Minibinder substitutions against an IrrE N-terminal-like domain-containing protein

The target was an IrrE N-terminal-like domain-containing protein from Intrasporangiaceae, possibly a single domain of it.

Target sequence: MKATSSTARLRHRRAVRDGRVLLGHGATVDDLVAALARKRERAVVVLPVALSGYAPSGAWIPMTDRDYLLVPTTASPTRRRAILCHEVGHILLGHEPALHDSLTPELMHAFAPTLPLETTRKVLQRTGYTNRQEADAEHVGTALSAALEDLARAGDWEASSRLSSRLR

Starting binder sequence: SQNRKNKIQFGVDLLKENLFKLFDLASPKFEEKLDRFLKKFFSELFSEEELAVIKRKVLRYVEYLRKNYGEDFLKKR

This is the structural model for those sequences.
């Protein structure tokens, strides 16, 4: 059972390395998303949605030709950055799109909050991320968000050396 | 606005990616069932005007599939 843990550590290290490369040309989370789109060779669309009250904090919805990153319209700039970094964490970690169809029960519940979650599960018959996948995305996302904050304070590239020590 | 256009396109993409899972596309009741689905699950996220646009685009896409791949293709789910 230890092979799974070793593989996860390699994916984590790879995600951190890839994140470091993405942070090369900007201090905003929108710069990070633009770099991700270039790396993925497909559009990555940030979509503000009114999901207050019932919604998850954000979502990555991969489609055939593009990715959507959903964020609440009510999120502060700081919270928006944290949400997007979390979703970028899922992408960098290679969390399988085939295991997480575009219409998850959680997403459908966010669209129709008056319907019980059990009802949406019957329609979709799919599941979301595992607790481990969410924890891993949180770790990578937190590192990316902290790095963006440091870049914004220090201006351009002077924060890059601090980023390297944080992401070690 | 661009955010509205992106939101409508998201709705269209979401349905197109899941059409065969959600619907019997060959059914004579497909349009009625699509309309019911949109009103039940998408009415909190989209206005009635936006739902009408999404519905029209999805129906156009299914007609494209029928014309290019035939009725038997619509039955293969």
């Amino acid at each position: 059972m230890k092979a799974t843990s070793s593989t996860a550590r390699l994916r984590h290290r790879r995600a951190v390395r890839d994140g470091r490369v993405l942070l090369g040309h900007g201090a905003t989370v929108d710069d990070l998303v633009a770099a991700l789109a270039r790396k993925r060779e497909r559009a990555v669309v940030v979509l503000p949605v009114a999901l207050s009250g019932y919604a998850p904090s954000g979502a990555w919805i991969p489609m055939t030709d593009r990715d959507y990153l959903l964020v609440p319209t009510t999120a502060s700039p700081t919270r928006r950055r944290a949400i997007l970094c979390h979703e970028v964490g899922h992408i960098l970690l290679g969390h399988e799109p085939a295991l997480h169809d575009s219409l998850t029960p959680e997403l459908m519940h966010a669209f129709a909050p008056t319907l019980p979650l059990e009802t949406t599960r019957k329609v979709l018959q799919r599941t979301g991320y595992t607790n481990r996948q969410e924890a891993d995305a949180e770790h990578v996302g937190t590192a990316l968000s902290a790095a963006l904050e440091d870049l914004a304070r220090a201006g351009d590239w002077e924060a890059s050396s601090r980023l390297s020590s944080r992401l070690r | 606005s661009q955010n509205r256009k992106n939101k409508i396109q998201f709705g269209v993409d979401l349905l197109k990616e899941n059409l065969f899972k959600l619907f019997d596309l060959a059914s004579p009741k497909f349009e009625e069932k699509l309309d019911r689905f949109l009103k039940k699950f998408f009415s909190e996220l989209f206005s009635e005007e936006e739902l009408a646009v999404i519905k029209r685009k999805v129906l156009r896409y299914v007609e494209y599939l029928r014309k290019n791949y035939g009725e038997d293709f619509l039955k293969k789910r």

All structures and binding outcomes here came from computation, and none was measured.

The first mutant carried E44K, in a binder loop where Glu44 had rested against the target's Phe111 and Pro113. With E44K, predicted binding came out about equal to that of the parent sequence, which was retained. Lys44 only grazed Phe111. Reversing the charge made little difference, which suggested that the interface depended little on this glutamate.

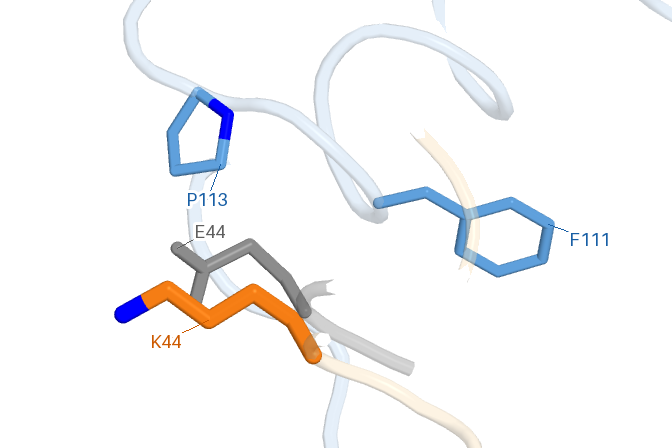
E44K, with the old side chain in gray, the new one in orange and target residues Phe111 and Pro113 in blue. In every panel, a dashed line is a polar contact in that particular model; the text goes by what most predictions agree on, which may be fewer bonds.

D13E/E17Y changed the binder's first helix. Asp13 had touched the target's Met63 and hydrogen-bonded to Tyr68, while Glu17 had touched Met63 and hydrogen-bonded to Thr64. Should both substitutions be made, the prediction ran, recognition of the target would deteriorate sharply. No reliable bound arrangement emerged. A longer acid or a bulky ring may have disrupted the hydrogen bonds, but their effects could not be separated.

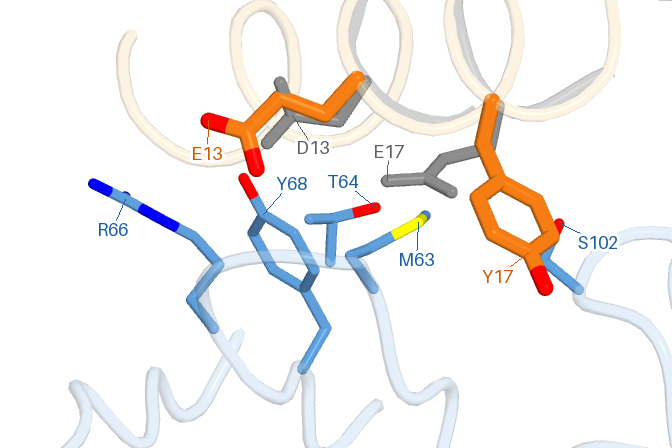
D13E/E17Y laid onto the parent's pose, near target residues Met63, Thr64, Arg66, Tyr68 and Ser102.

F10L/N18Q altered the same helix. Phe10 had sat among the target's Leu47, Ile61, Met63, Tyr68, Leu70 and Phe111, and Asn18 had hydrogen-bonded to Ser102 and touched Leu103. The pair was likely a major setback for binding, and the mutant could not be placed on the target with confidence. Leucine may have underfilled the hydrophobic pocket around the ring, although Gln18 could also have contributed.

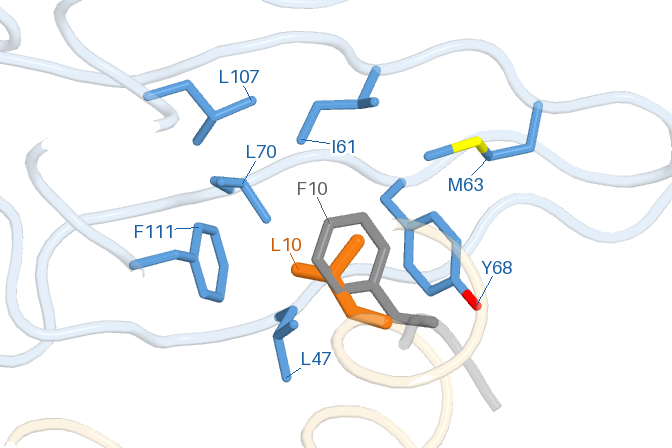
F10L among target residues Leu47, Ile61, Met63, Tyr68, Leu70 and Phe111.

E17Q/N18I replaced the binder's hydrogen-bonding partners for target residues Thr64 and Ser102, respectively. With these substitutions, modelled binding improved, and the mutant became the parent sequence. Gln17 hydrogen-bonded to Ser102, including its backbone, and lay against Met63 and Leu103, while Ile18 met Met108 and Leu124. Elsewhere, binder Leu14 reached Met108 and Lys21 engaged Val123, as Phe10 and Leu14 left Met63 and Asn3 left Pro48. The helix seemed to have resettled, with a neutral amide taking over the serine and isoleucine finding nonpolar neighbors. This mutant alone could not apportion the credit.

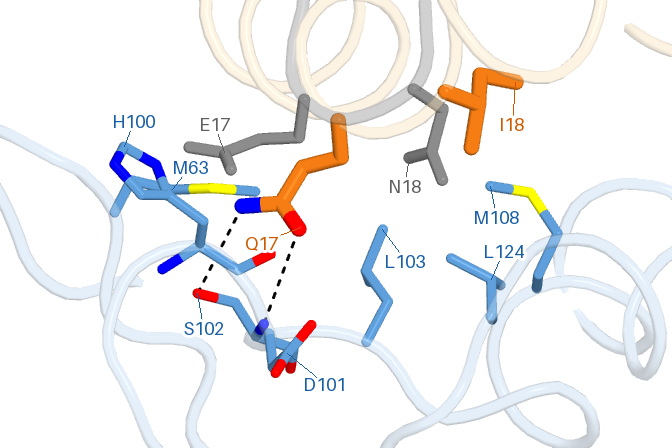
E17Q/N18I, with the old binder laid onto the new pose, near target residues Met63, Ser102, Leu103, Met108 and Leu124.

I18H/L45F changed Ile18, which had touched the target's Met108 and Leu124, and loop residue Leu45, which had touched Phe111. Predicted binding came out far weaker than for the parent sequence. His18 lay against Val123 and Leu124, Phe45 still met Phe111, and binder Gln17 lost both Leu103 and its hydrogen bond to the Ser102 backbone. A polar ring at position 18 may have unsettled its neighbor, though Phe45 could not be excluded as a cause.

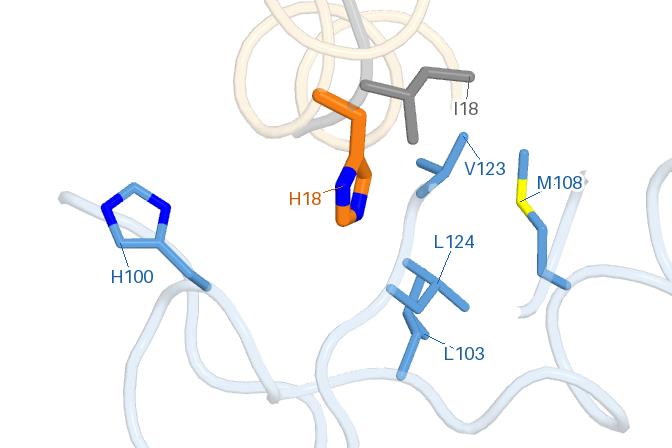
I18H near target residues Leu103, Met108, Val123 and Leu124.

L45Y changed only the loop leucine that rested on the target's Phe111. Recognition of the target was expected to improve should this substitution be made, and it was carried into the parent sequence. Tyr45 kept Phe111 and also reached Val49 and Leu51, while binder Leu14 gained contact with Leu103. The larger side chain probably covered more of this hydrophobic patch. Phenylalanine had not made those extra contacts, but it had been paired with His18, so the role of the hydroxyl remained unclear.

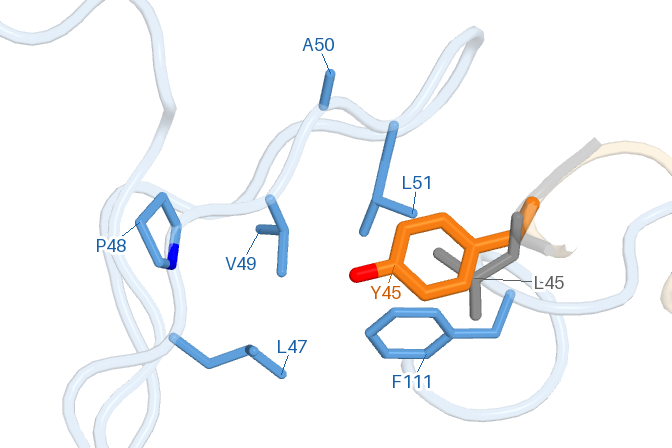
L45Y near target residues Val49, Leu51 and Phe111.

K40M lay in the binder's second helix, where the backbone of Lys40 had hydrogen-bonded to the target's Thr114. It was likely a setback for binding, and was dropped. Met40 kept the same backbone bond, so the contacts did not explain the decline.

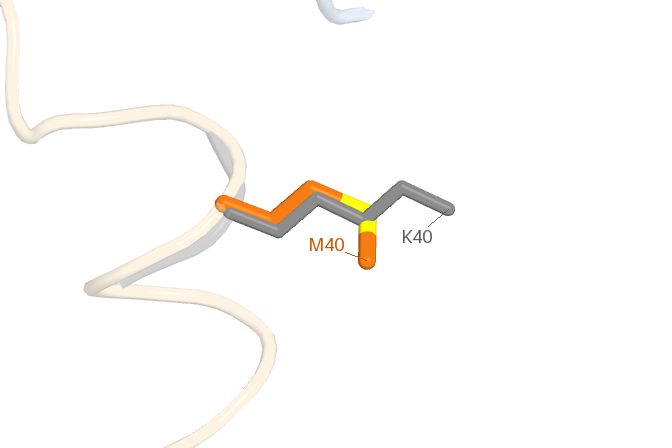
K40M, with no target residue close enough to be drawn.

F10L/E44D replaced Phe10, in its pocket of target residues Leu47, Ile61, Tyr68, Leu70 and Phe111, and Glu44, which had only brushed Pro113. With this pair, computed binding weakened greatly, and no dependable pose was found. Position 44 had tolerated lysine and both F10L mutants had fared alike, so loss of the aromatic ring was the likelier cause, although it was never tested alone.

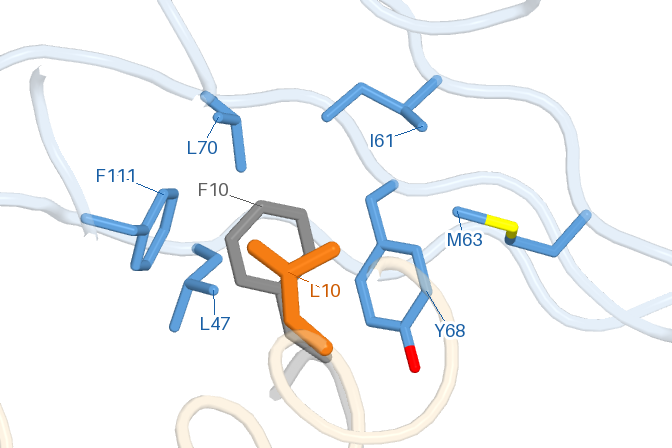
F10L among target residues Leu47, Ile61, Met63, Tyr68, Leu70 and Phe111.

Q17D/K21L returned to the first helix. Gln17 had touched the target's Met63 and hydrogen-bonded to the Ser102 backbone. Lys21 had formed a salt bridge with Asp101 and leaned on Val123, hydrogen-bonding to its backbone. Modelled binding came out much weaker than for the parent sequence. Asp17 scarcely reached Met63, Leu21 kept only the nonpolar contact with Val123, and binder Phe37 lost Leu115. A new salt bridge from binder Asp13 to Arg66 apparently could not offset the polar interactions lost at both positions.

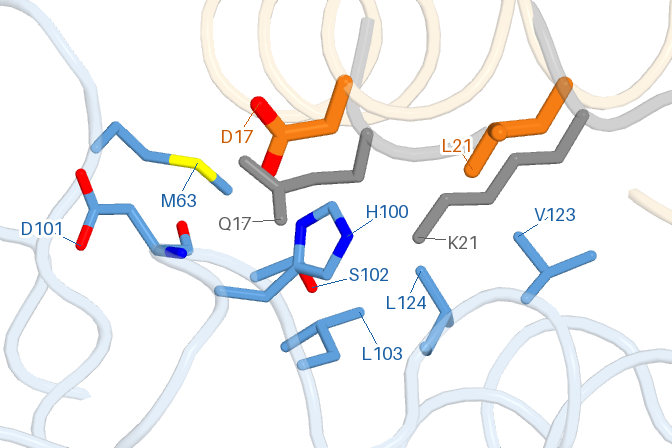
Q17D/K21L near target residues Met63, Asp101, Ser102 and Val123.

Q17E restored the starting glutamate in place of the amide that had bonded to the target's Ser102 backbone. Should it be made, recognition was predicted to deteriorate severely. Glu17 touched Met63, His100 and Leu103 and formed a salt bridge with Arg126, but lacked the Ser102 bond. Glutamine can donate a hydrogen bond to a backbone carbonyl and charged glutamate cannot, which probably mattered more than the added contacts.

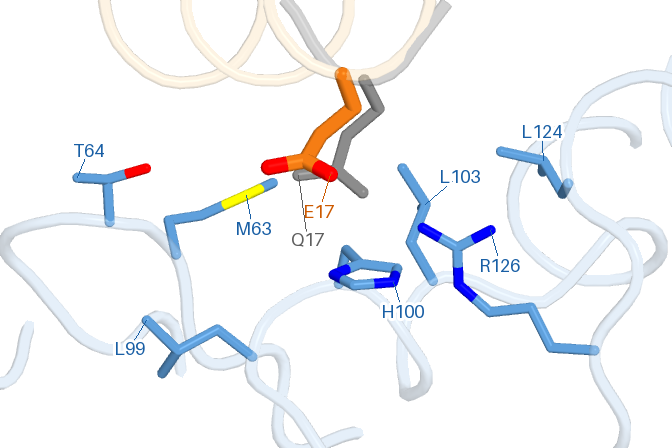
Q17E near target residues Met63, His100, Leu103 and Arg126.

I18V removed one carbon from a binder side chain that, in this parent, lightly touched the target's Met108, Val123 and Leu124. It was likely a large setback for binding. Val18 settled against Met108 and Leu124, but binder Gln17 lost its bond to the Ser102 backbone, as it had alongside His18. Isoleucine may therefore have served as a spacer that held the helix where that bond could form.

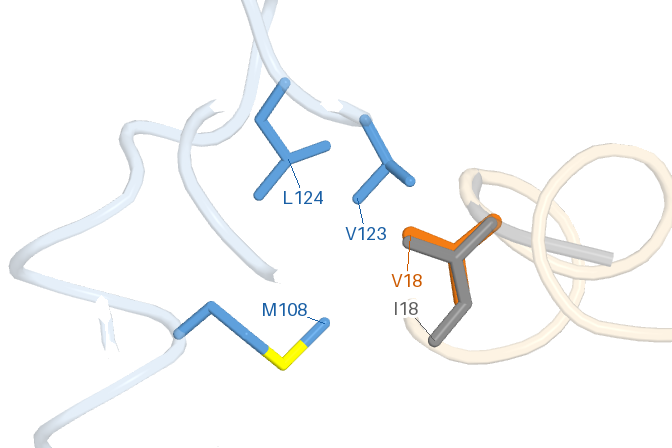
I18V near target residues Met108, Val123 and Leu124.

L22M replaced a first-helix leucine that had lain against the target's Val123. With L22M, predicted binding weakened substantially. Met22 kept Val123 and added Thr119, so the contacts offered no explanation. The greater flexibility of methionine was one possible cost.

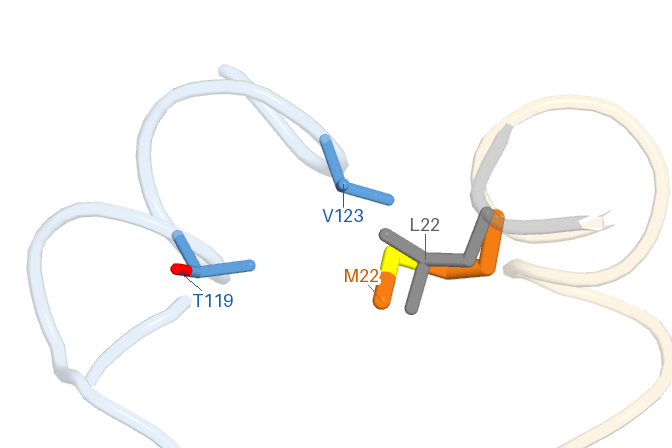
L22M near target residues Thr119 and Val123.

Q17N/E44L shortened the binder amide that had met the target's Met63 and Ser102, and replaced the glutamate at the edge of Pro113. Computed binding came out far weaker than for the parent sequence. Leu44 rested on Pro113, but Asn17 only skimmed Met63 and His100, and binder Tyr45 lost Leu51. Asparagine was probably too short to reach Ser102, although Leu44 may have shared in the loss.

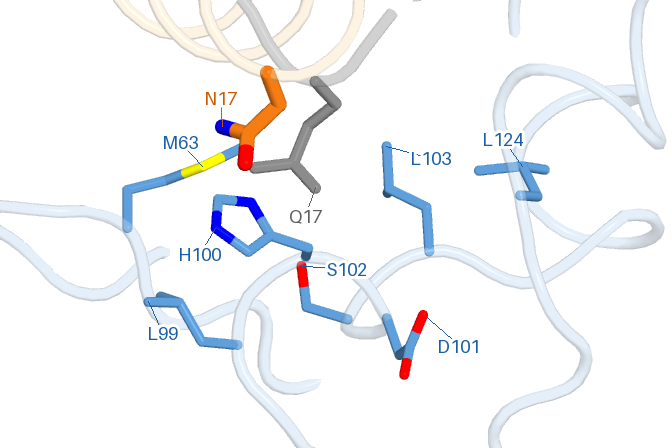
Q17N near target residues Met63, His100 and Ser102.

Q17A cut the same binder side chain, the partner of target Met63 and Ser102, back to a methyl group. Recognition was expected to deteriorate greatly should this be done. Ala17 made no lasting contact, binder Lys21 lost its bond to the Val123 backbone, and Tyr45 lost Leu51. Together with the other substitutions here, this suggested that both the length and the amide of glutamine helped seat the binder.

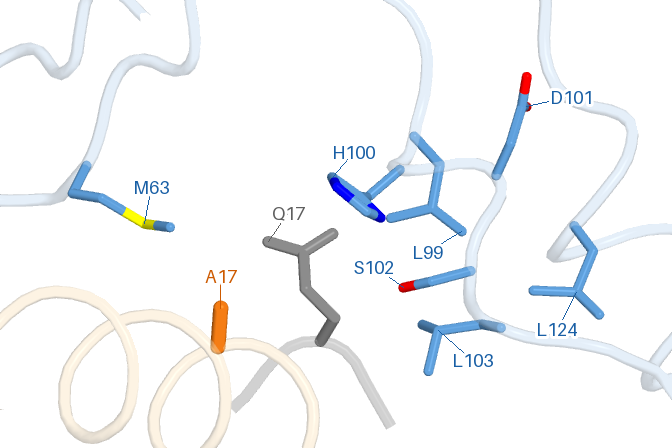
Q17A near target residues Met63, Ser102 and Leu103.

N6M/K7E lay near the start of the first helix, where Asn6 had touched the target's Val45 and Lys7 had grazed Leu47. The pair was likely a severe setback for binding, and yielded no trustworthy pose. Such modest contacts did not account for the size of the effect, and neither substitution could be singled out.

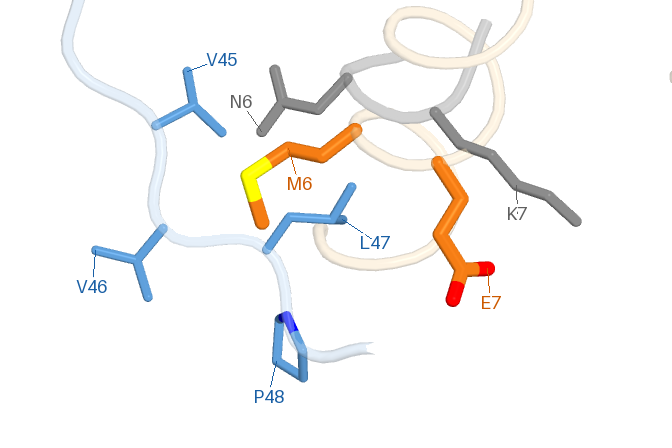
N6M/K7E near target residues Val45, Val46, Leu47 and Pro48.

The best design overall carried E17Q/N18I/L45Y. It was predicted to bind far better than the starting binder, with a confidently modelled interface.

Final binder sequence: SQNRKNKIQFGVDLLKQILFKLFDLASPKFEEKLDRFLKKFFSEYFSEEELAVIKRKVLRYVEYLRKNYGEDFLKKR

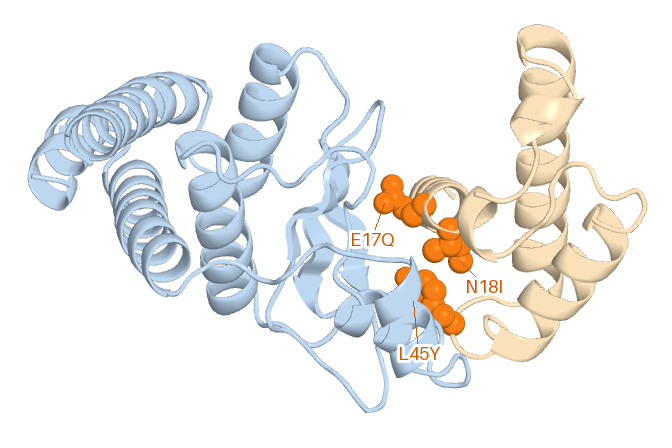
The final complex, with the target in pale blue, the binder in pale orange and the side chains that differ from the start as orange spheres.

The predictions favored a binder that covered the target's hydrophobic patches while keeping a few well-placed polar bonds. On the first helix, this meant an aromatic Phe10 in the pocket around Leu47, Ile61 and Leu70, Asp13 bonded to Tyr68, and a nonpolar Leu14 against Leu103, Met108 and Phe111. Further along, they favored glutamine at 17 for the Ser102 backbone, isoleucine at 18, a positive Lys21 for Asp101, and leucine at 22 against Val123. Beyond that helix, binder Phe37 and Phe41 covered Leu115, Phe42 met Met108 and Ala112, and a large Tyr45 spanned Val49, Leu51 and Phe111. Position 44 tolerated lysine.

The predictions disfavored an acidic or shorter side chain at binder position 17, valine at 18, and methionine at 22 or 40. Replacing Phe10, Asp13, Lys21, Asn6 or Lys7 also looked risky, though each was changed only as part of a pair.